The starting design was a 118-residue nanobody modelled against a PaaI family thioesterase from Hyphomicrobiales. All structures and effects described here came from computational assessment of the interface, not from experiment.

Target sequence: MSADIIPKGFKAFPHQEGYMALNGPYYLKDLGDGNFEYGFPSDDRHTNPNGVLHGGALFSFADSFLGHMIVTATGRHCATVTVTTEFVASAQAGSWIEGTAEIKKLTGRMAFINAEVSCKGELMLAVTGVFRLFGDV

Starting design: EVQLVESGGGLVQPGGSLRLSCAASDYTLSKGFNGWYRQAPGKGREFVAAIFIDGDTDYADSVKGRFTISRDNSKNTVYLQMNSLRAEDTAVYYCAALDFESGGKWYWGQGTQVTVSS

The two are predicted to dock like this:
Amino acid sequence: MSADIIPKGFKAFPHQEGYMALNGPYYLKDLGDGNFEYGFPSDDRHTNPNGVLHGGALFSFADSFLGHMIVTATGRHCATVTVTTEFVASAQAGSWIEGTAEIKKLTGRMAFINAEVSCKGELMLAVTGVFRLFGDV
Amino acid sequence: EVQLVESGGGLVQPGGSLRLSCAASDYTLSKGFNGWYRQAPGKGREFVAAIFIDGDTDYADSVKGRFTISRDNSKNTVYLQMNSLRAEDTAVYYCAALDFESGGKWYWGQGTQVTVSS
Repeated sequence: MSADIIPKGFKAFPHQEGYMALNGPYYLKDLGDGNFEYGFPSDDRHTNPNGVLHGGALFSFADSFLGHMIVTATGRHCATVTVTTEFVASAQAGSWIEGTAEIKKLTGRMAFINAEVSCKGELMLAVTGVFRLFGDV
Repeated sequence: EVQLVESGGGLVQPGGSLRLSCAASDYTLSKGFNGWYRQAPGKGREFVAAIFIDGDTDYADSVKGRFTISRDNSKNTVYLQMNSLRAEDTAVYYCAALDFESGGKWYWGQGTQVTVSS
């Protein structure tokens, strides 16, 4: 059921360990220009007590794909410093949830990145993230 | 219009060296993030090397110690020195720039073929 809603061209993240394994699987589509589309098929695991998608599940999805984009672009591991979001809409379980992101600035140690999470073209989360970048230790 | 042009690819024997160049026009490379990426047949495009706006660098584990990225701001050119080449380094190599002043727009070269075979 949920796998049937995955759009054409999406592939599972290659490494889904830890917390991502609990909330996933998450999917990506490489657009070939440095950009990606992200998504996951939502289900009852992602709901709050009112039966709509939990803000924390959506937030965790966004944090994960922001990290993916930064690592893929820079080759550096990263850690979340700040992720700020406005929760502007809700959706029901069983929907395909979409994510997009844009790197706004990179320094040698920090990434500044924006994202949106949406469902069927309707904005759900507006996200701003700051990530610390690590070179080899 | 912004253009990135790679050169320096070719056929080389295992253990050999090549130096790739990426010259930019209508864009100043030192104002953004620059990287080299590669795509082998049937594979996705993968990260190779990066040079950050402050001059710091990083590399994929598979090339660390063998490849060196550098930038010559006077020539508006980014280089990839590739030493100790192996068959698994065979790919099309792409230069890219991420322009922060355009809201994070990527610019890509057309690619240059590197073939490592005996």

Residues were numbered sequentially along each chain, not by an antibody convention. The nanobody covered the end of a target helix and its following loop (A73 to R76), together with a strand and loop running from I103 to G108. Binder F33, F47 and F52 gathered around target T74, while L98 and F100 of CDR3 rested on the strand. In CDR2, D56 and D58 formed salt bridges with target R76. Binder W106 and W108 met the target loop at D33, and framework K64 paired with target D136. This design was the first reference, meaning the best design so far, from which each variant was made and against which it was judged.

The first variant, F33W+F100Y, was predicted to bind far worse. Binder F33 had lain against target A73, T74 and L106, and F100 against target K105 and L106. The variant could not be placed reliably. Larger, more polar rings may have fitted poorly around target L106, though neither replacement was tested alone.

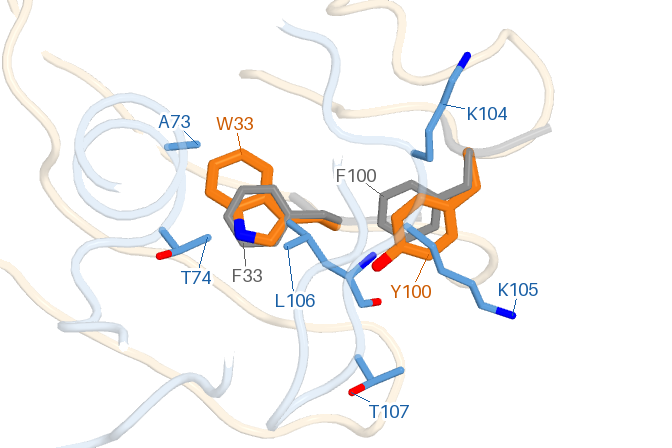
F33W and F100Y are laid onto the reference pose near target A73, T74 and L106, with old side chains gray, new ones orange and target residues blue. These views use one predicted model apiece and draw its polar contacts as dashes; the discussion ignores those that don't recur across predictions.

L98K+F100Y underperformed in silico. Binder L98 had made a hydrophobic contact with target I103, and lysine brought a charge to that position. This was a plausible cost, but no dependable pose emerged, and the added hydroxyl at binder position 100 may also have mattered.

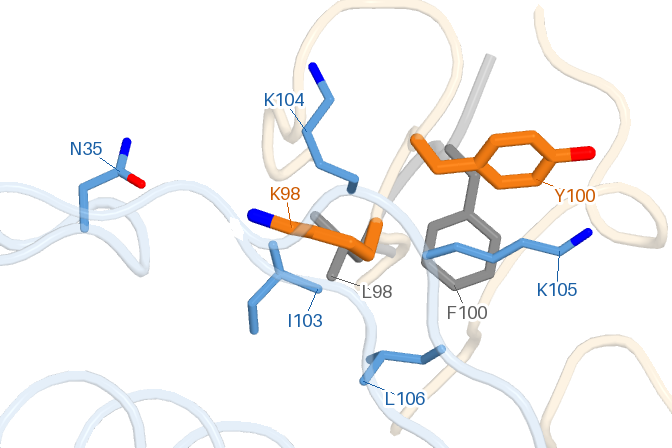
L98K and F100Y are shown with target N35 and I103 to L106.

F33L+F52L+L98P produced a large predicted loss. It removed the binder rings beside target T74, including F52, which had also reached target R76, T107 and G108. The new contacts were uncertain. Leucine probably covered less of this surface, and proline could have distorted CDR3 where it met target I103.

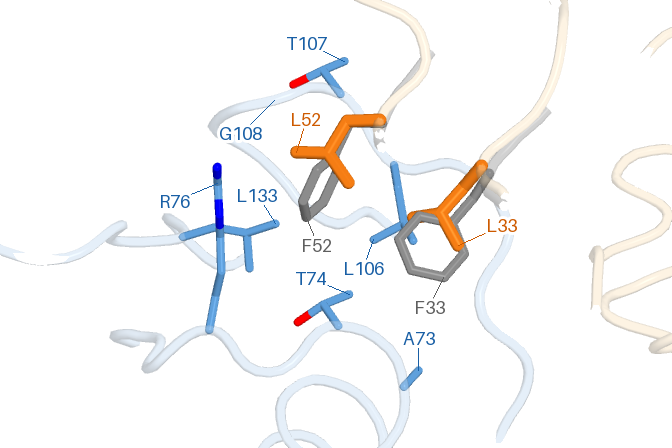
F33L and F52L are overlaid on the reference pose beside target T74, R76 and L106 to G108.

With L98I+G104I, the modelled interaction became much weaker. Both binder positions had faced target I103, L98 closely and G104 only glancingly. Isoleucine branches next to the backbone and might have crowded the CDR3 loop, but without a trustworthy pose this remained an inference.

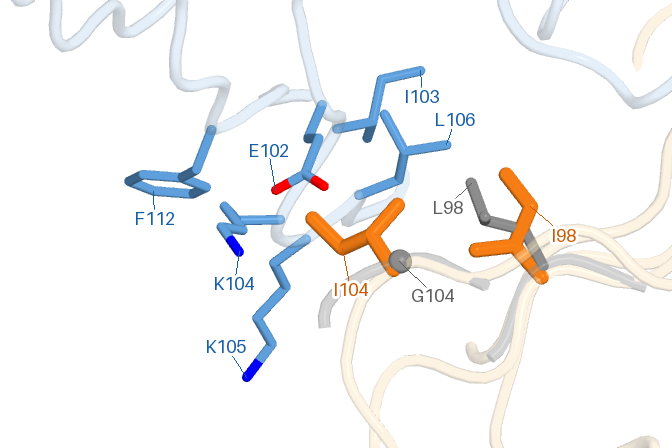
L98I and G104I are superimposed on the reference pose along target E102 to L106.

D54F+T57S was expected to be a much weaker binder. In CDR2, D54 had only grazed target G108, and T57 had hydrogen-bonded to target R76 through its backbone, which serine could in principle also do. The variant had no well-defined placement, and these old contacts did not explain so large a loss.

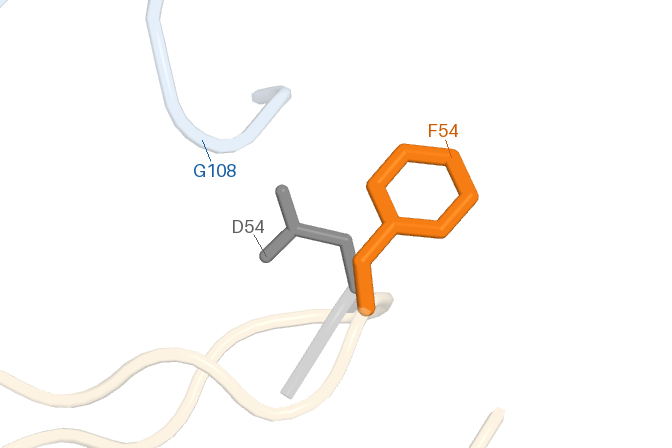
D54F is laid onto the reference pose next to target G108.

D56T+L98I+F100Y was predicted to bind far worse. Threonine lacked the charge that had paired binder D56 with target R76, while the other replacements reshaped the side chains lying on target I103, K105 and L106. Either change could have been costly, and the binding geometry was left unresolved.

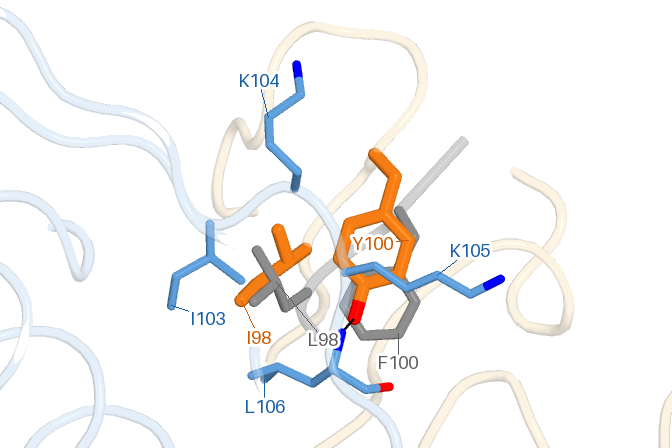
L98I and F100Y appear beside target I103 to L106.

K31N+G104S gave a predicted gain and became the reference. Binder position 31 had no persistent target contact before or after. At position 104, glycine had merely brushed target I103, whereas serine hydrogen-bonded to its backbone and lay against target E102. A small polar side chain suits an accessible strand backbone, so G104S was the likelier contributor, although both replacements were made and carried forward together.

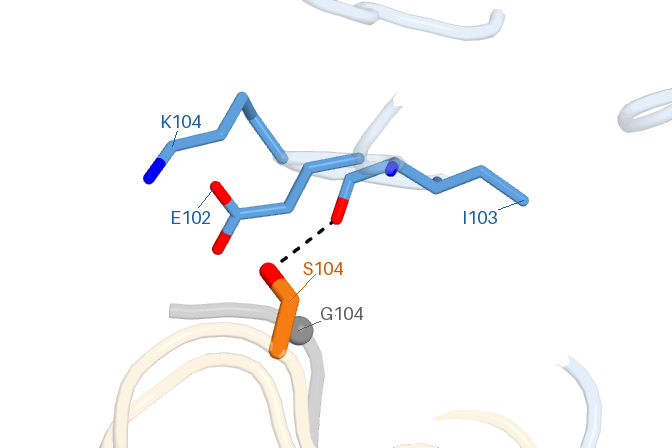
G104S is shown with target E102, I103 and K104.

F52W+D56Y+S104L underperformed badly in silico and yielded no reliable pose. Tyrosine could not keep the salt bridge from binder D56 to target R76, nor leucine the side-chain hydrogen bond from binder S104 to target I103. Tryptophan may also have been too large for the site of F52 between target T74 and T107.

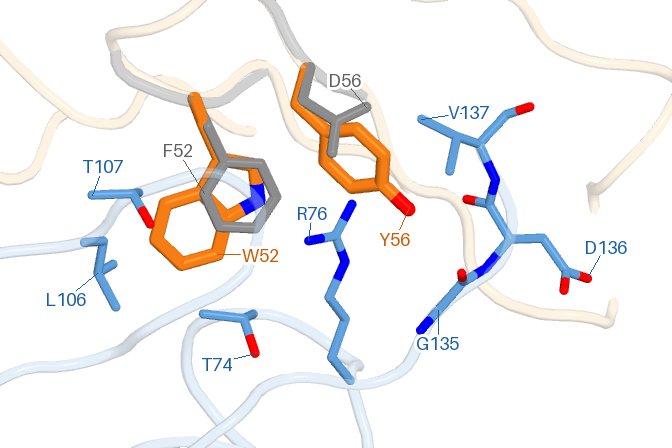
F52W and D56Y are overlaid on the reference pose near target T74, R76, T107 and D136.

For D58N+G103R+K105R, the modelled interaction grew much stronger, and all three replacements entered the reference. Binder D58 had formed a salt bridge with target R76. N58 gave this up but stayed against R76 and hydrogen-bonded to the backbone of target T74 and G75. An amide can donate hydrogen bonds to backbone carbonyls, as a carboxylate cannot, and neutrality may have helped near target D136, which had lain close to D58 in the starting design.

Elsewhere in CDR2, I53 gained contact with target K105 and T107, and D54 with T107. Binder position 103 still only skimmed target E102, and binder position 105 still had no lasting contact. The contacts therefore pointed to D58N, although no variant isolated it.

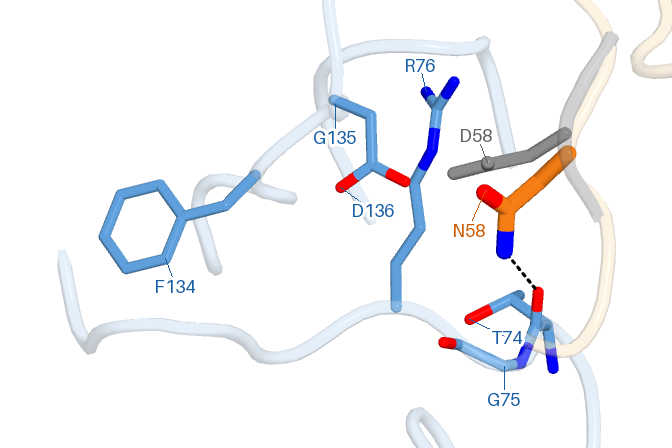
D58N is shown among target T74, G75, R76 and D136.

I53L+N58E+S104N brought a large predicted loss. Binder E58 restored the salt bridge to target R76, but lost the hydrogen bonds to the T74 and G75 backbone and put a negative charge near target D136. Binder L53 only brushed the strand where I53 had sat firmly, and the packing of D54 on target T107 and of D56 on target G108 disappeared. Binder N104 kept the bond to target I103 but not the backbone bond that S104 had by then made to E102. The recovered salt bridge apparently could not repay these losses.

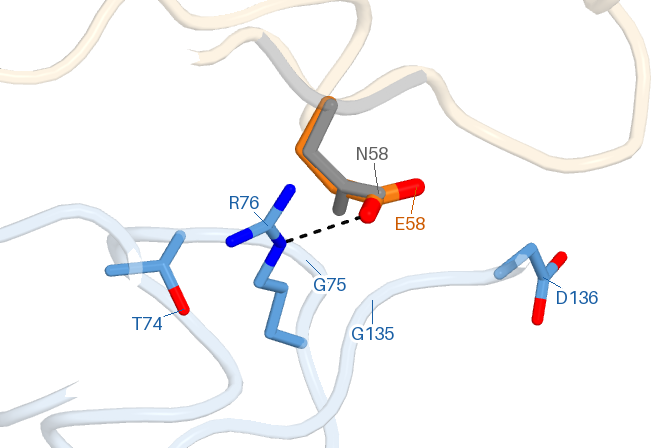
N58E appears with target T74 to R76, G135 and D136.

N58Q+L98V was expected to be a far weaker binder, and its position on the target was uncertain. Glutamine kept the amide, but its extra length may have carried it past the backbone of target T74 and G75. Valine shortened the binder side chain that had reached target I103. The two effects could not be separated.

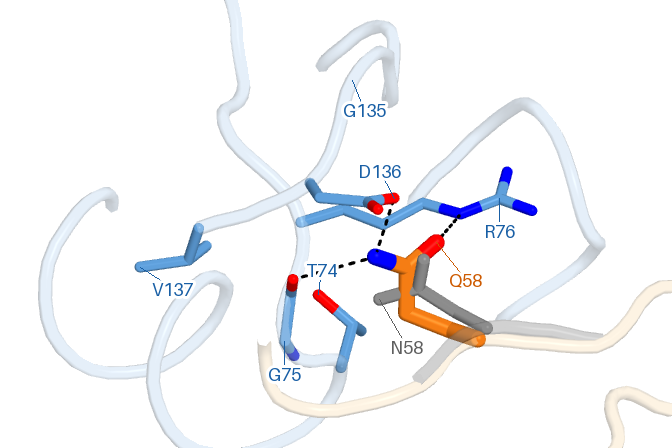
N58Q is shown near target T74 to R76 and G135 to V137.

F52H+D54E+D56E was predicted to bind worse. Binder H52 stayed on target T107 and G108 and hydrogen-bonded to the T107 backbone, but lost the contacts of phenylalanine with target T74, R76 and L133. Binder E54 behaved like D54, whereas E56 no longer paired with R76 despite keeping its charge. Binder I53 also lost its packing and T57 its bond to R76, while framework D61 gained a backbone hydrogen bond with target V137. Together these changes suggested a looser seating of CDR2.

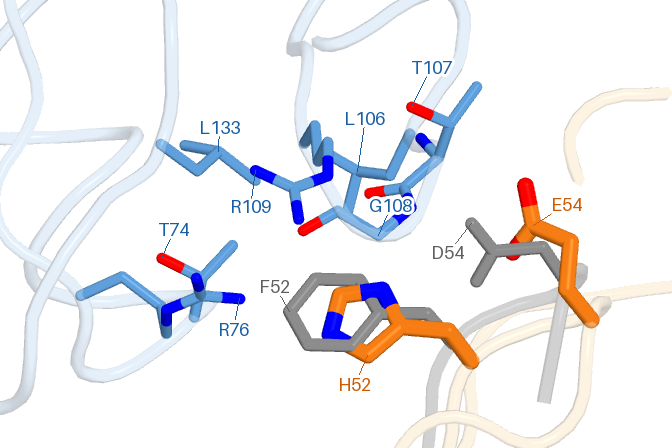
F52H and D54E are shown with target T74, R76, L106 to R109 and L133.

G55D+T57I outperformed the reference in silico and took its place. Binder position 55 made no sustained target contact as either residue, and I57 kept the backbone hydrogen bond to target R76, while binder F33 lost its contact with target A73. The contacts did not explain the gain; an effect on the shape of CDR2 was one possibility.

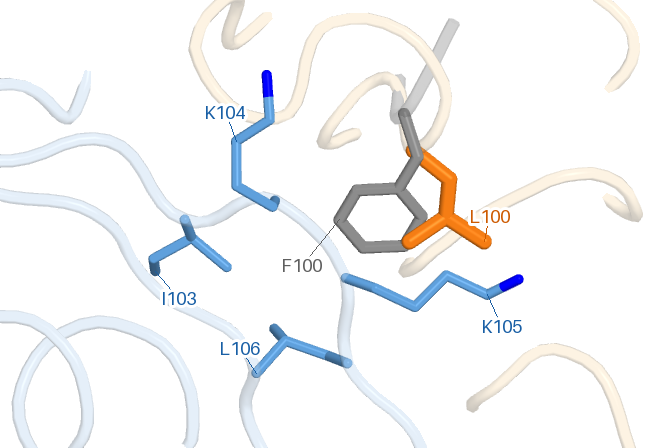
G55D and T57I are shown with no target residue close enough to be drawn.

F52M+I53Q made the modelled interaction much weaker. Binder M52 still met target T74, R76, T107 and G108, but not L106 or L133, which the ring had reached in the reference. Binder Q53 gained hydrogen bonds to the backbone of target L106 and gave up the packing of isoleucine on target K105 and T107. The new polar bonds seemed a poor exchange for that nonpolar contact.

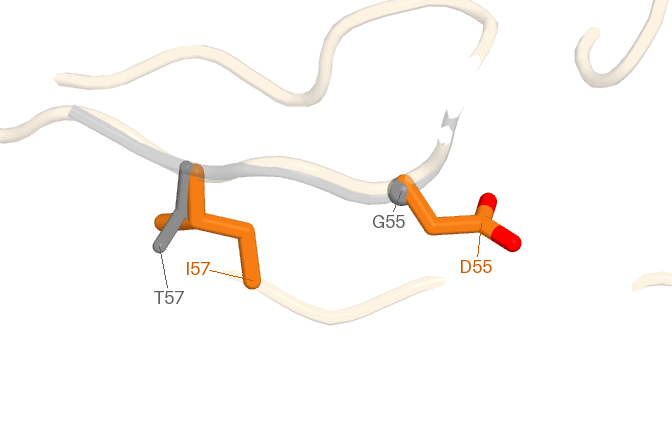
F52M and I53Q are shown with target T74, R76, K105 to G108 and L133.

Wait: one variant belongs before these two, and the corrected sequence of events is as follows. Directly after F52H+D54E+D56E, and before G55D+T57I, D54Y+D56Y+F100L had given a large predicted loss, with no credible pose. It removed the aspartates that bonded to target G108 and R76, along with the binder ring lying on target K104 to L106, and any of these losses could have been responsible.

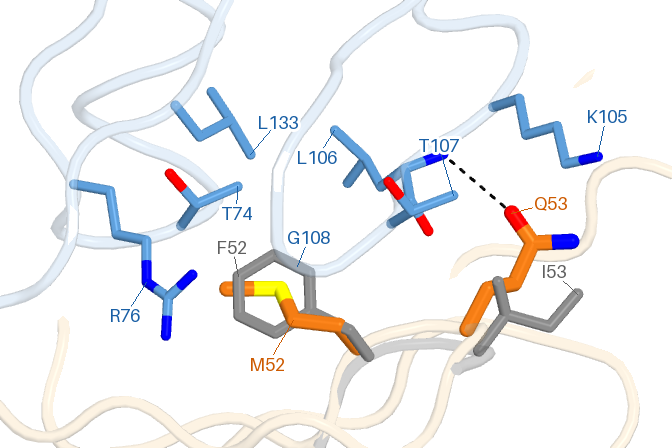
F52M and I53Q appear beside target T74, R76, K105 to G108 and L133.

The best design overall carried K31N+G55D+T57I+D58N+G103R+G104S+K105R. It was predicted to bind far better than the starting design, with a confidently modelled interface.

Final design: EVQLVESGGGLVQPGGSLRLSCAASDYTLSNGFNGWYRQAPGKGREFVAAIFIDDDINYADSVKGRFTISRDNSKNTVYLQMNSLRAEDTAVYYCAALDFESRSRWYWGQGTQVTVSS

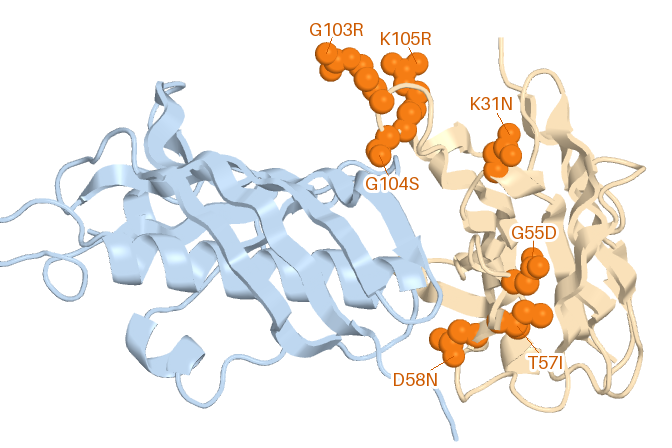
The final complex is shown with the target pale blue, the binder pale orange and the side chains that differ from the start as orange spheres.

For this target, the predictions favored a preserved hydrophobic contact surface bordered by short polar side chains that reached the target backbone. The surface comprised binder F33, F52 and F100 around target T74 and L106, with I53 and L98 along the strand. At its borders, the preferred binder residues were asparagine at 58 for the backbone of target T74 and G75, serine at 104 for target E102 and I103, and aspartates at 54 and 56 for target G108 and R76, respectively. The predictions disfavored variants that resized the phenylalanines, replaced I53, D56 or L98, put an acidic or longer side chain at 58, or added bulk beyond serine at 104. Because every variant combined replacements, these preferences for individual positions remained inferences.